Researcher: The target is a DUF385 domain-containing protein from Ktedonosporobacter rubrisoli, possibly just one domain of it: MFCSLNSKDDSMATNLAHLASEEVFYLTTIGRVSGRPHKVELWFALNGQTLYILHEGVVGDWIKNVERQPDVLVTIKDTQFTGKARLVKDRKEDELARQLLAGKYQKSADHLVEWVHAPLCFAVDLTI

The starting design is a 67-residue minibinder: PLSLEEEQLMYYRMYMDALEAGSPLADALLDMLMSVMERRAIAEGRAAGAERRNRAFGARYLDDEPQ

How does it sit?

Modeller: The prediction cannot place it on the target with confidence. All structures and binding effects here are computed, not measured.

Researcher: With that as the template, what do Y15G and A59K do?

Modeller: Predicted affinity decreases. Binder position 15 loses its ring in the first helix, and strand position 59 gains a charge. Neither design docks convincingly, so contacts offer no explanation.

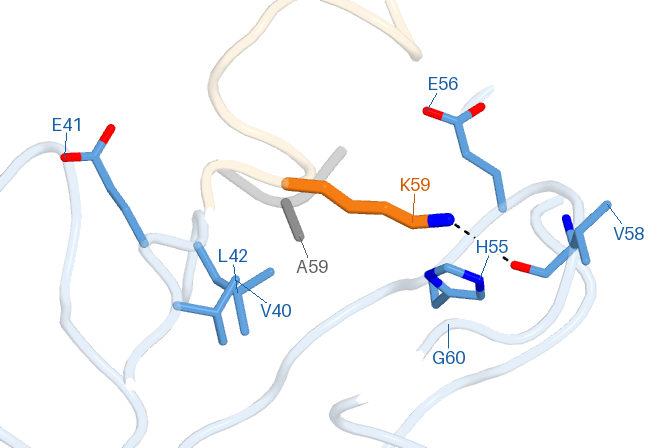
A59K near target Glu41, Leu42 and His55, with the old side chain gray, the new one orange and target residues blue. The close-ups each come from a single predicted structure, whose polar contacts are dashed; the text follows the consensus of the predictions, so the two can differ.

Researcher: What about R55Y?

Modeller: It is expected to enhance affinity and becomes the template. The binder now has a credible pose, yet its loop residue Tyr55 makes no lasting target contact. The benefit may be indirect, perhaps through loop shape.

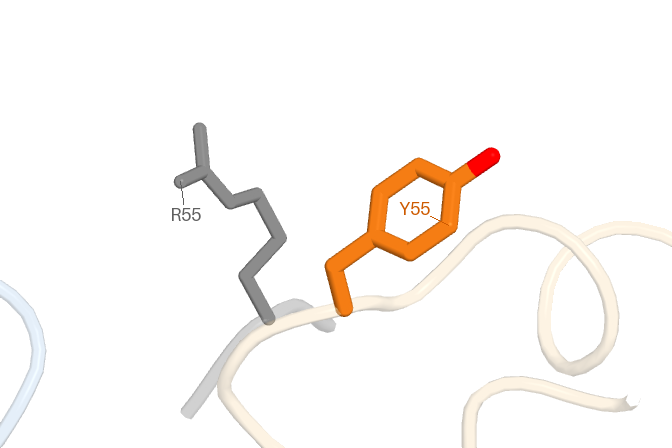
R55Y, with the old binder laid onto the new pose and no target residue close enough to draw.

Researcher: And Y12S with R46Y?

Modeller: Predicted affinity decreases. In the first helix, Tyr12 hydrogen-bonds to target Asp94 and rests against Pro119, whereas serine only grazes the proline. That loss may outweigh new contacts elsewhere, including the binder's loop Tyr46 against target Val58, but the changes are not separated.

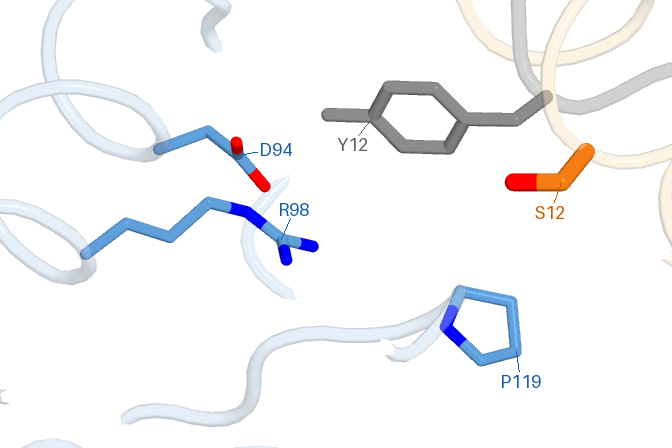
Y12S beside target Asp94, Arg98 and Pro119.

Researcher: How does Q8E fare?

Modeller: It is expected to reduce affinity. Gln8, in the first helix, lies against target Pro119, and with glutamate the pose becomes uncertain. The added charge may be poorly accommodated in this template.

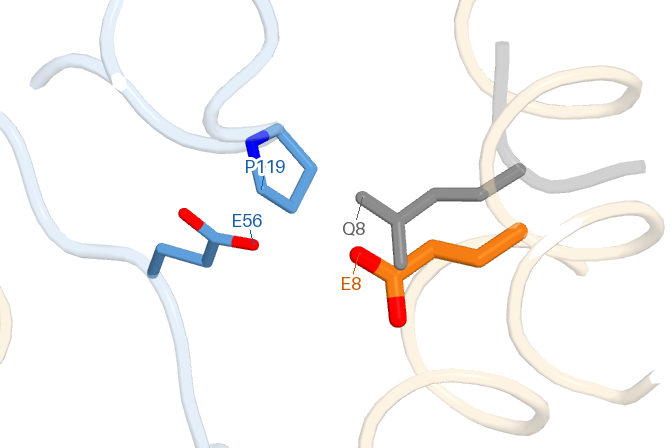
Q8E with target Glu56 and Pro119.

Researcher: Suppose we combine R60K, L62H and D63I.

Modeller: Predicted affinity decreases, and the placement is unreliable. In the template, strand residue Arg60 pairs with target Glu41 through both backbone and salt bridge. In the following loop, Leu62 packs against target Tyr26 and Lys39, and Asp63 hydrogen-bonds to target His38. Any of the replacements could disturb this stretch.

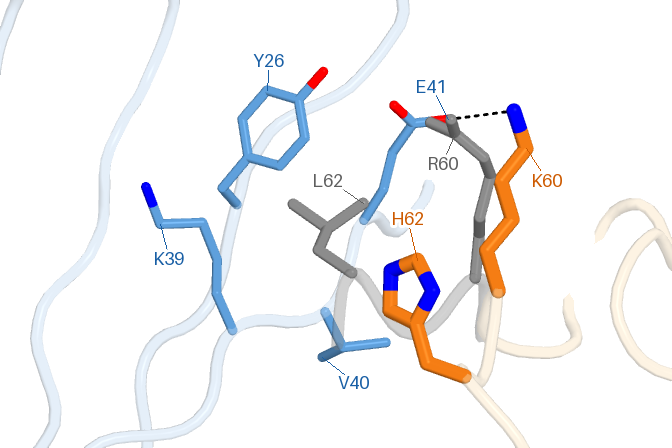
R60K and L62H alongside target Tyr26, Lys39 and Glu41.

Researcher: What happens with M16F, A56S and F57P?

Modeller: They are expected to enhance affinity, and all enter the template. In the first helix, Phe16 keeps methionine's contacts with target Arg91 and Asp94 and extends to Lys89 and Asp90, plausibly because a ring offers a broader face. In the loop, Ser56 only brushes target Trp43, while Pro57 settles against it, replacing phenylalanine's contacts with target Glu56 and Trp115. No single change can take the credit.

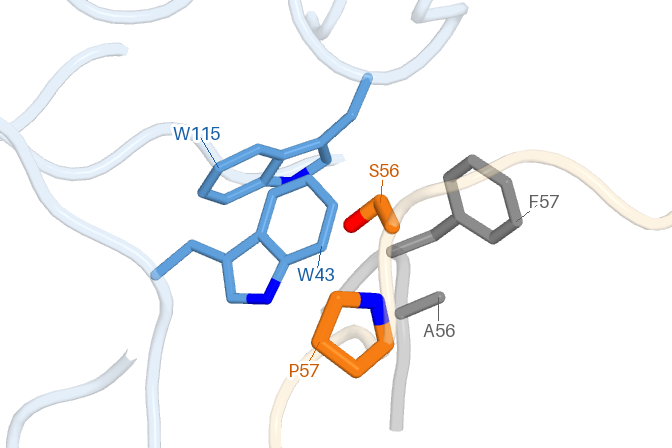
F57P and A56S near target Trp43 and Trp115, with the old binder laid onto the new pose.

Researcher: And M34E, in the second helix?

Modeller: Predicted affinity decreases sharply. Met34 packs against target Val59, and the glutamate design has no dependable pose. A charge probably suits this nonpolar spot less well.

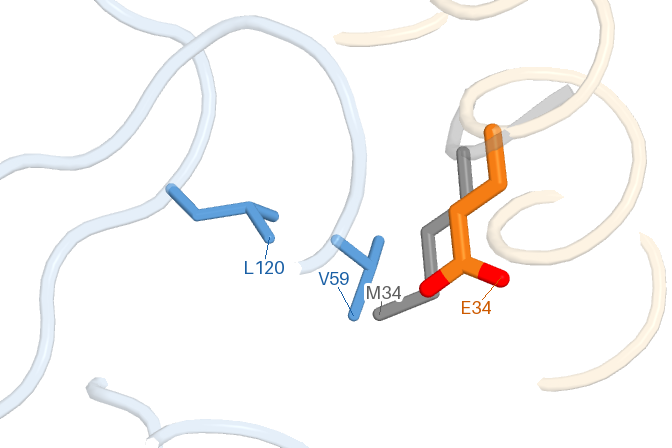
M34E near target Val59 and Leu120, with the variant laid onto the earlier pose.

Researcher: What does S56M do?

Modeller: It is expected to reduce affinity greatly. Serine's light touch on target Trp43 gives way to equally faint contacts with Leu54 and Glu56, and binder Tyr61 loses a hydrogen bond to the backbone of target Trp62. The longer side chain may displace the loop.

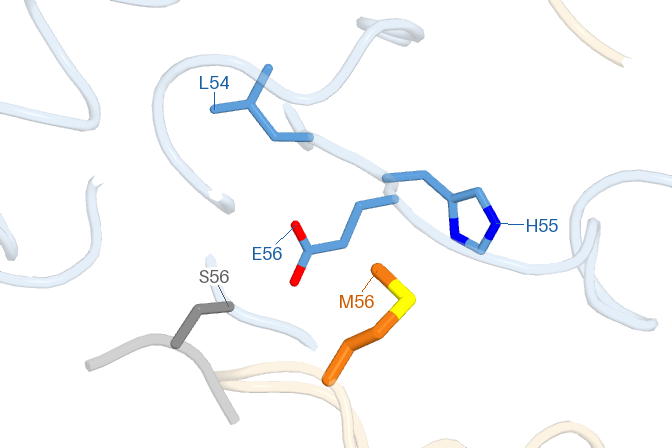
S56M near target Leu54, His55 and Glu56, with the old binder laid onto the new pose.

Researcher: What about E5R together with Q8E?

Modeller: Predicted affinity increases, so both join the template. Glu5, in the first helix, has no stable target contact, but arginine forms a salt bridge with target Glu114. Glu8 keeps glutamine's packing on target Pro119, and binder Arg40 pairs with target Glu56. Since Q8E alone fares worse, Arg5 is the likelier contributor, although that comparison involves an older template.

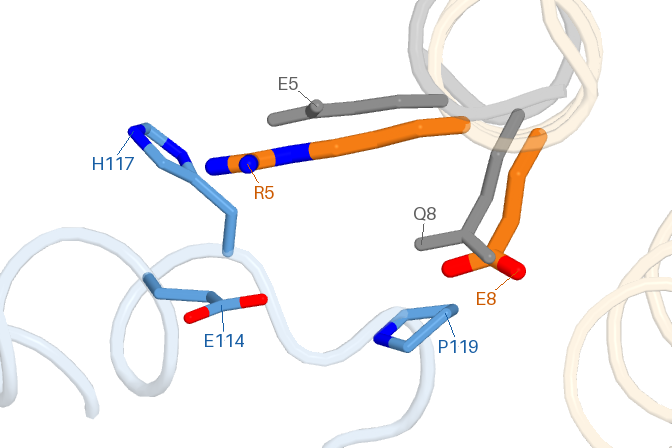
E5R and Q8E with target Glu114, His117 and Pro119.

Researcher: How about L30Q, R46Y and Q67E?

Modeller: A large decrease in affinity is predicted, with no trustworthy pose. Leu30, in the second helix, normally meets target Leu87, a nonpolar pairing that glutamine would suit poorly. Loop residue Arg46 only skims target Val58. The terminal Gln67 makes backbone hydrogen bonds with target Arg32, Val33 and Ser34 and lies against Asp61, which could repel glutamate. The cause remains unresolved.

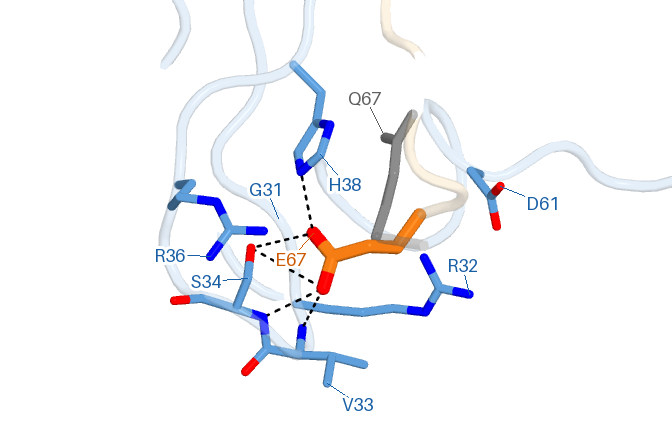
Q67E among target Arg32, Val33, Ser34, His38 and Asp61.

Researcher: And R5Y, G58Q and E65L?

Modeller: These are expected to reduce affinity substantially. Tyr5 lies against target Glu114 and His117 but cannot keep arginine's salt bridge. In the binder's loops, Gln58 grazes only target Glu41, where glycine also brushes Leu42 and Trp43, and Leu65 remains loosely placed near target His38. Lost charge pairing or lost glycine flexibility could be responsible.

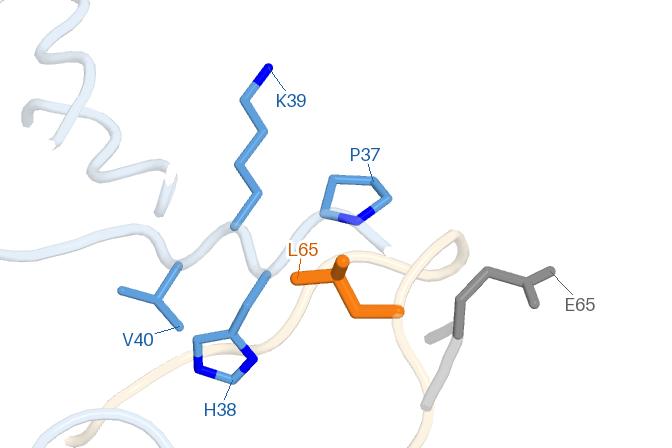
E65L near target Pro37, His38 and Val40, with the old binder laid onto the new pose.

Researcher: What does L25E bring?

Modeller: Predicted affinity increases, and it becomes the template. Neither residue at this second-helix position holds a target contact, so the effect looks indirect. Binder Arg40 switches from target Glu56 to Glu114, while binder Ser56 hydrogen-bonds to the backbone of target Glu56 and binder Pro57 packs against that residue.

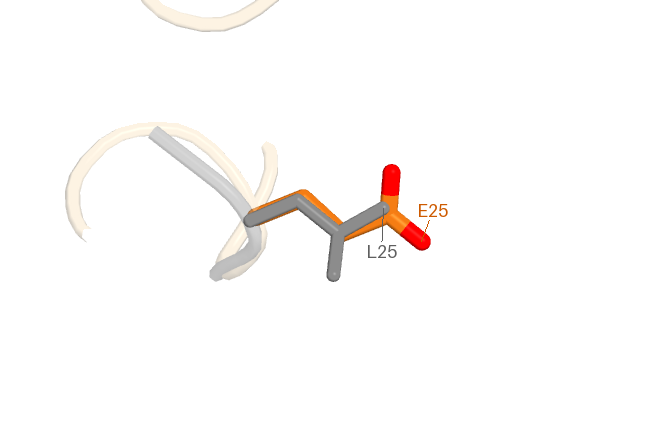
L25E, with no target residue close enough to draw.

Researcher: Suppose we make Y15R, F16R and P57F.

Modeller: Predicted affinity decreases steeply, and docking becomes uncertain. Tyr15 normally covers target Leu87, and Phe16 lies across target Lys89, Arg91 and Asp94, so arginines would bring positive charge to a partly positive patch. The loop also loses the proline that now rests on target Glu56 and Trp115. Each could contribute.

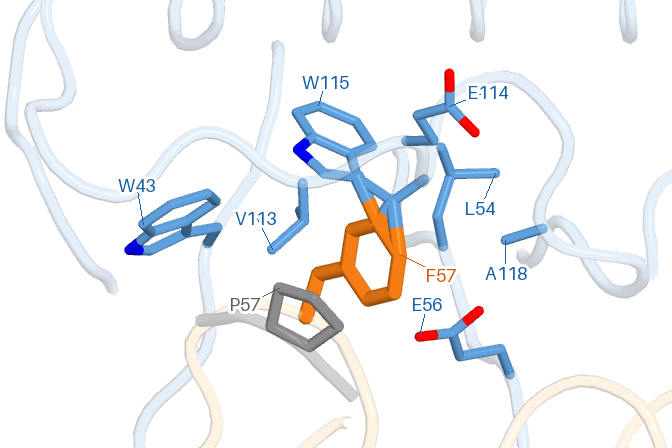
P57F among target Trp43, Glu56 and Trp115.

Researcher: What of L19M, L30Q and E65K?

Modeller: They are expected to reduce affinity markedly, leaving no reliable pose. In the template, first-helix Leu19 packs against target Lys89, Leu30 against target Leu87, and Glu65 forms a salt bridge with target Arg36. Lysine would reverse that attraction. L30Q is again a suspect, but has not appeared alone.

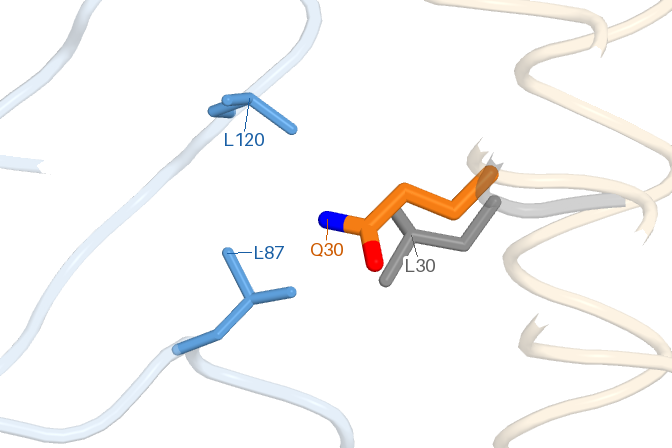
L30Q near target Leu87 and Leu120, with the variant laid onto the earlier pose.

Researcher: And L19E by itself?

Modeller: Predicted affinity decreases greatly. Glutamate keeps leucine's packing on target Lys89 and even adds a salt bridge. However, binder Glu20 stops packing on target Arg91, and binder Gly58 loses its backbone hydrogen bond with target Trp43. An exposed charge pair may be worth less than leucine's nonpolar fit.

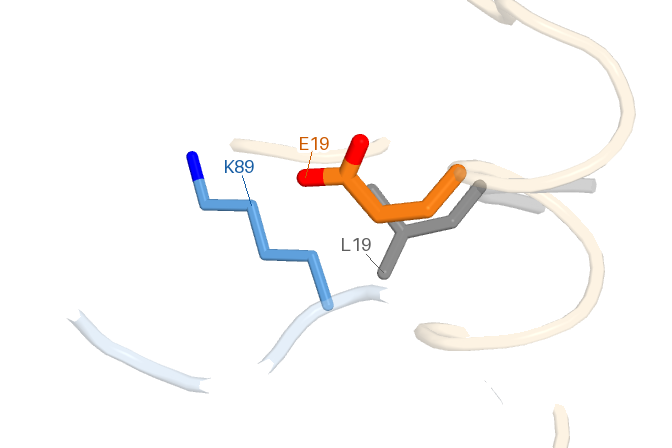
L19E beside target Lys89.

Researcher: How do S3T, R13E and M34E fare?

Modeller: Predicted affinity is essentially unchanged, and the template stays. Position 3, in the opening loop, remains without target contact, while first-helix Glu13 gains a salt bridge with target Arg91 that arginine lacks. Glu34 retains target Val59, loses Leu120 and sits near the like charge of target Glu67. The new bridge may offset this, or the current template may tolerate M34E better.

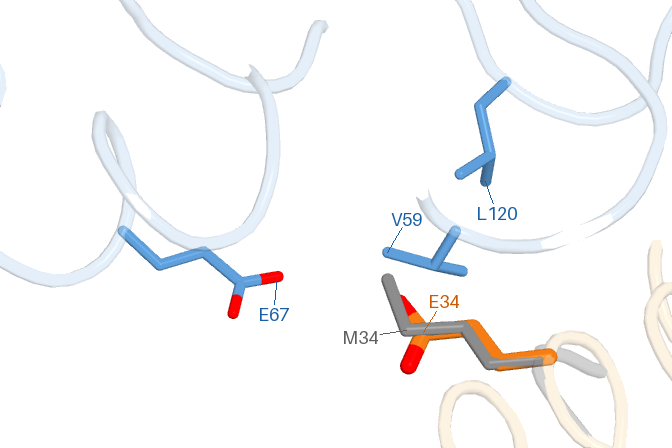
M34E with target Val59, Glu67 and Leu120.

Researcher: What about N54S?

Modeller: It is expected to reduce affinity considerably. Loop residue Asn54 only brushes target Val58, and serine loses even that. Binder Ser56 and Pro57 release target Glu56, and Gly58 releases target Trp43. Asparagine may support the loop's shape, but the previous design loses those contacts with no net cost, so they do not fully explain this.

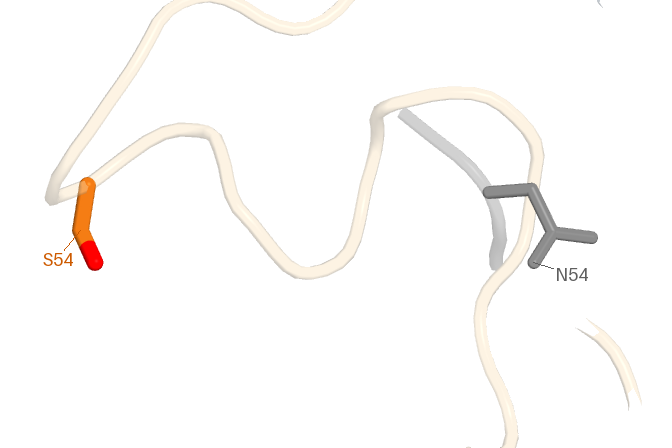
N54S, with the old binder laid onto the new pose and no target residue close enough to draw.

Researcher: And F16Y, E20P and M34L?

Modeller: Predicted affinity decreases sharply. Tyr16 hydrogen-bonds to target Asp94 but gives up phenylalanine's packing on Lys89 and Arg91. Pro20 loses glutamate's salt bridge with target Arg91 and may distort the first helix. Leu34 keeps target Leu120 but not Val59. Their separate costs are unknown.

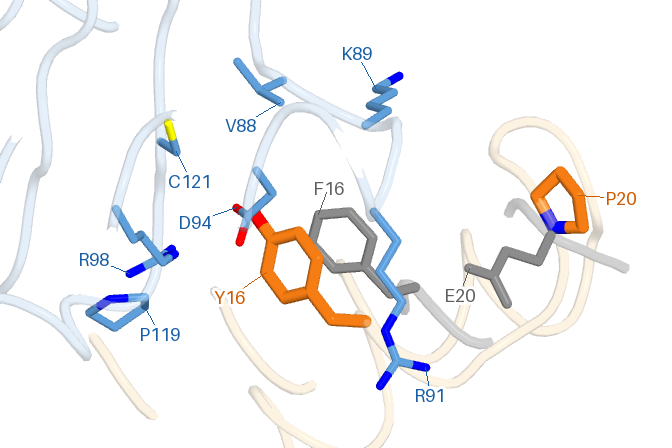
F16Y and E20P near target Lys89, Arg91 and Asp94.

Researcher: Which design is best overall?

Modeller: The template carrying E5R, Q8E, M16F, L25E, R55Y, A56S and F57P. Its interface is confidently modelled, and its predicted affinity is far above the start's: PLSLREEELMYYRMYFDALEAGSPEADALLDMLMSVMERRAIAEGRAAGAERRNYSPGARYLDDEPQ

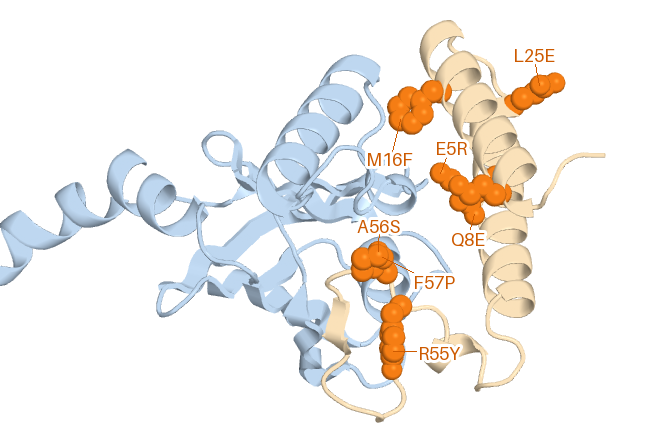
The whole final complex, with the target pale blue, the binder pale orange and side chains that differ from the start as orange spheres.

Researcher: So what does this target want from a binder?

Modeller: The predictions favor two helices with nonpolar contacts, supported by charge pairs and a backbone-bonded strand. On the first helix, that means aromatic Tyr12 against target Asp94 and Pro119, Tyr15 on target Leu87, and Phe16 and Leu19 around target Lys89. On the second, Leu30, Leu33, Met34 and Met37 cover the target's Leu87, Pro119, Leu120 and Val59.

Favored charges complement their neighbours: binder Arg5 and Arg40 face target Glu114, binder Asp17 and Glu20 face target Arg91, and binder Glu65 faces target Arg36. The binder's loop appears to suit Asn54, Tyr55, a small Ser56, Pro57 and Gly58. It leads into Arg60, paired with target Glu41, and a tail ending in Gln67, bonded to the target's backbone. Many of these preferences rest on contacts or grouped changes alone.

The clearest things to avoid are glutamate at binder position 19, methionine at 56 and serine at 54. Glutamate at 34 is risky, though tolerated in one combination. A new salt bridge does not guarantee higher predicted affinity, and positions with little or no target contact can still matter.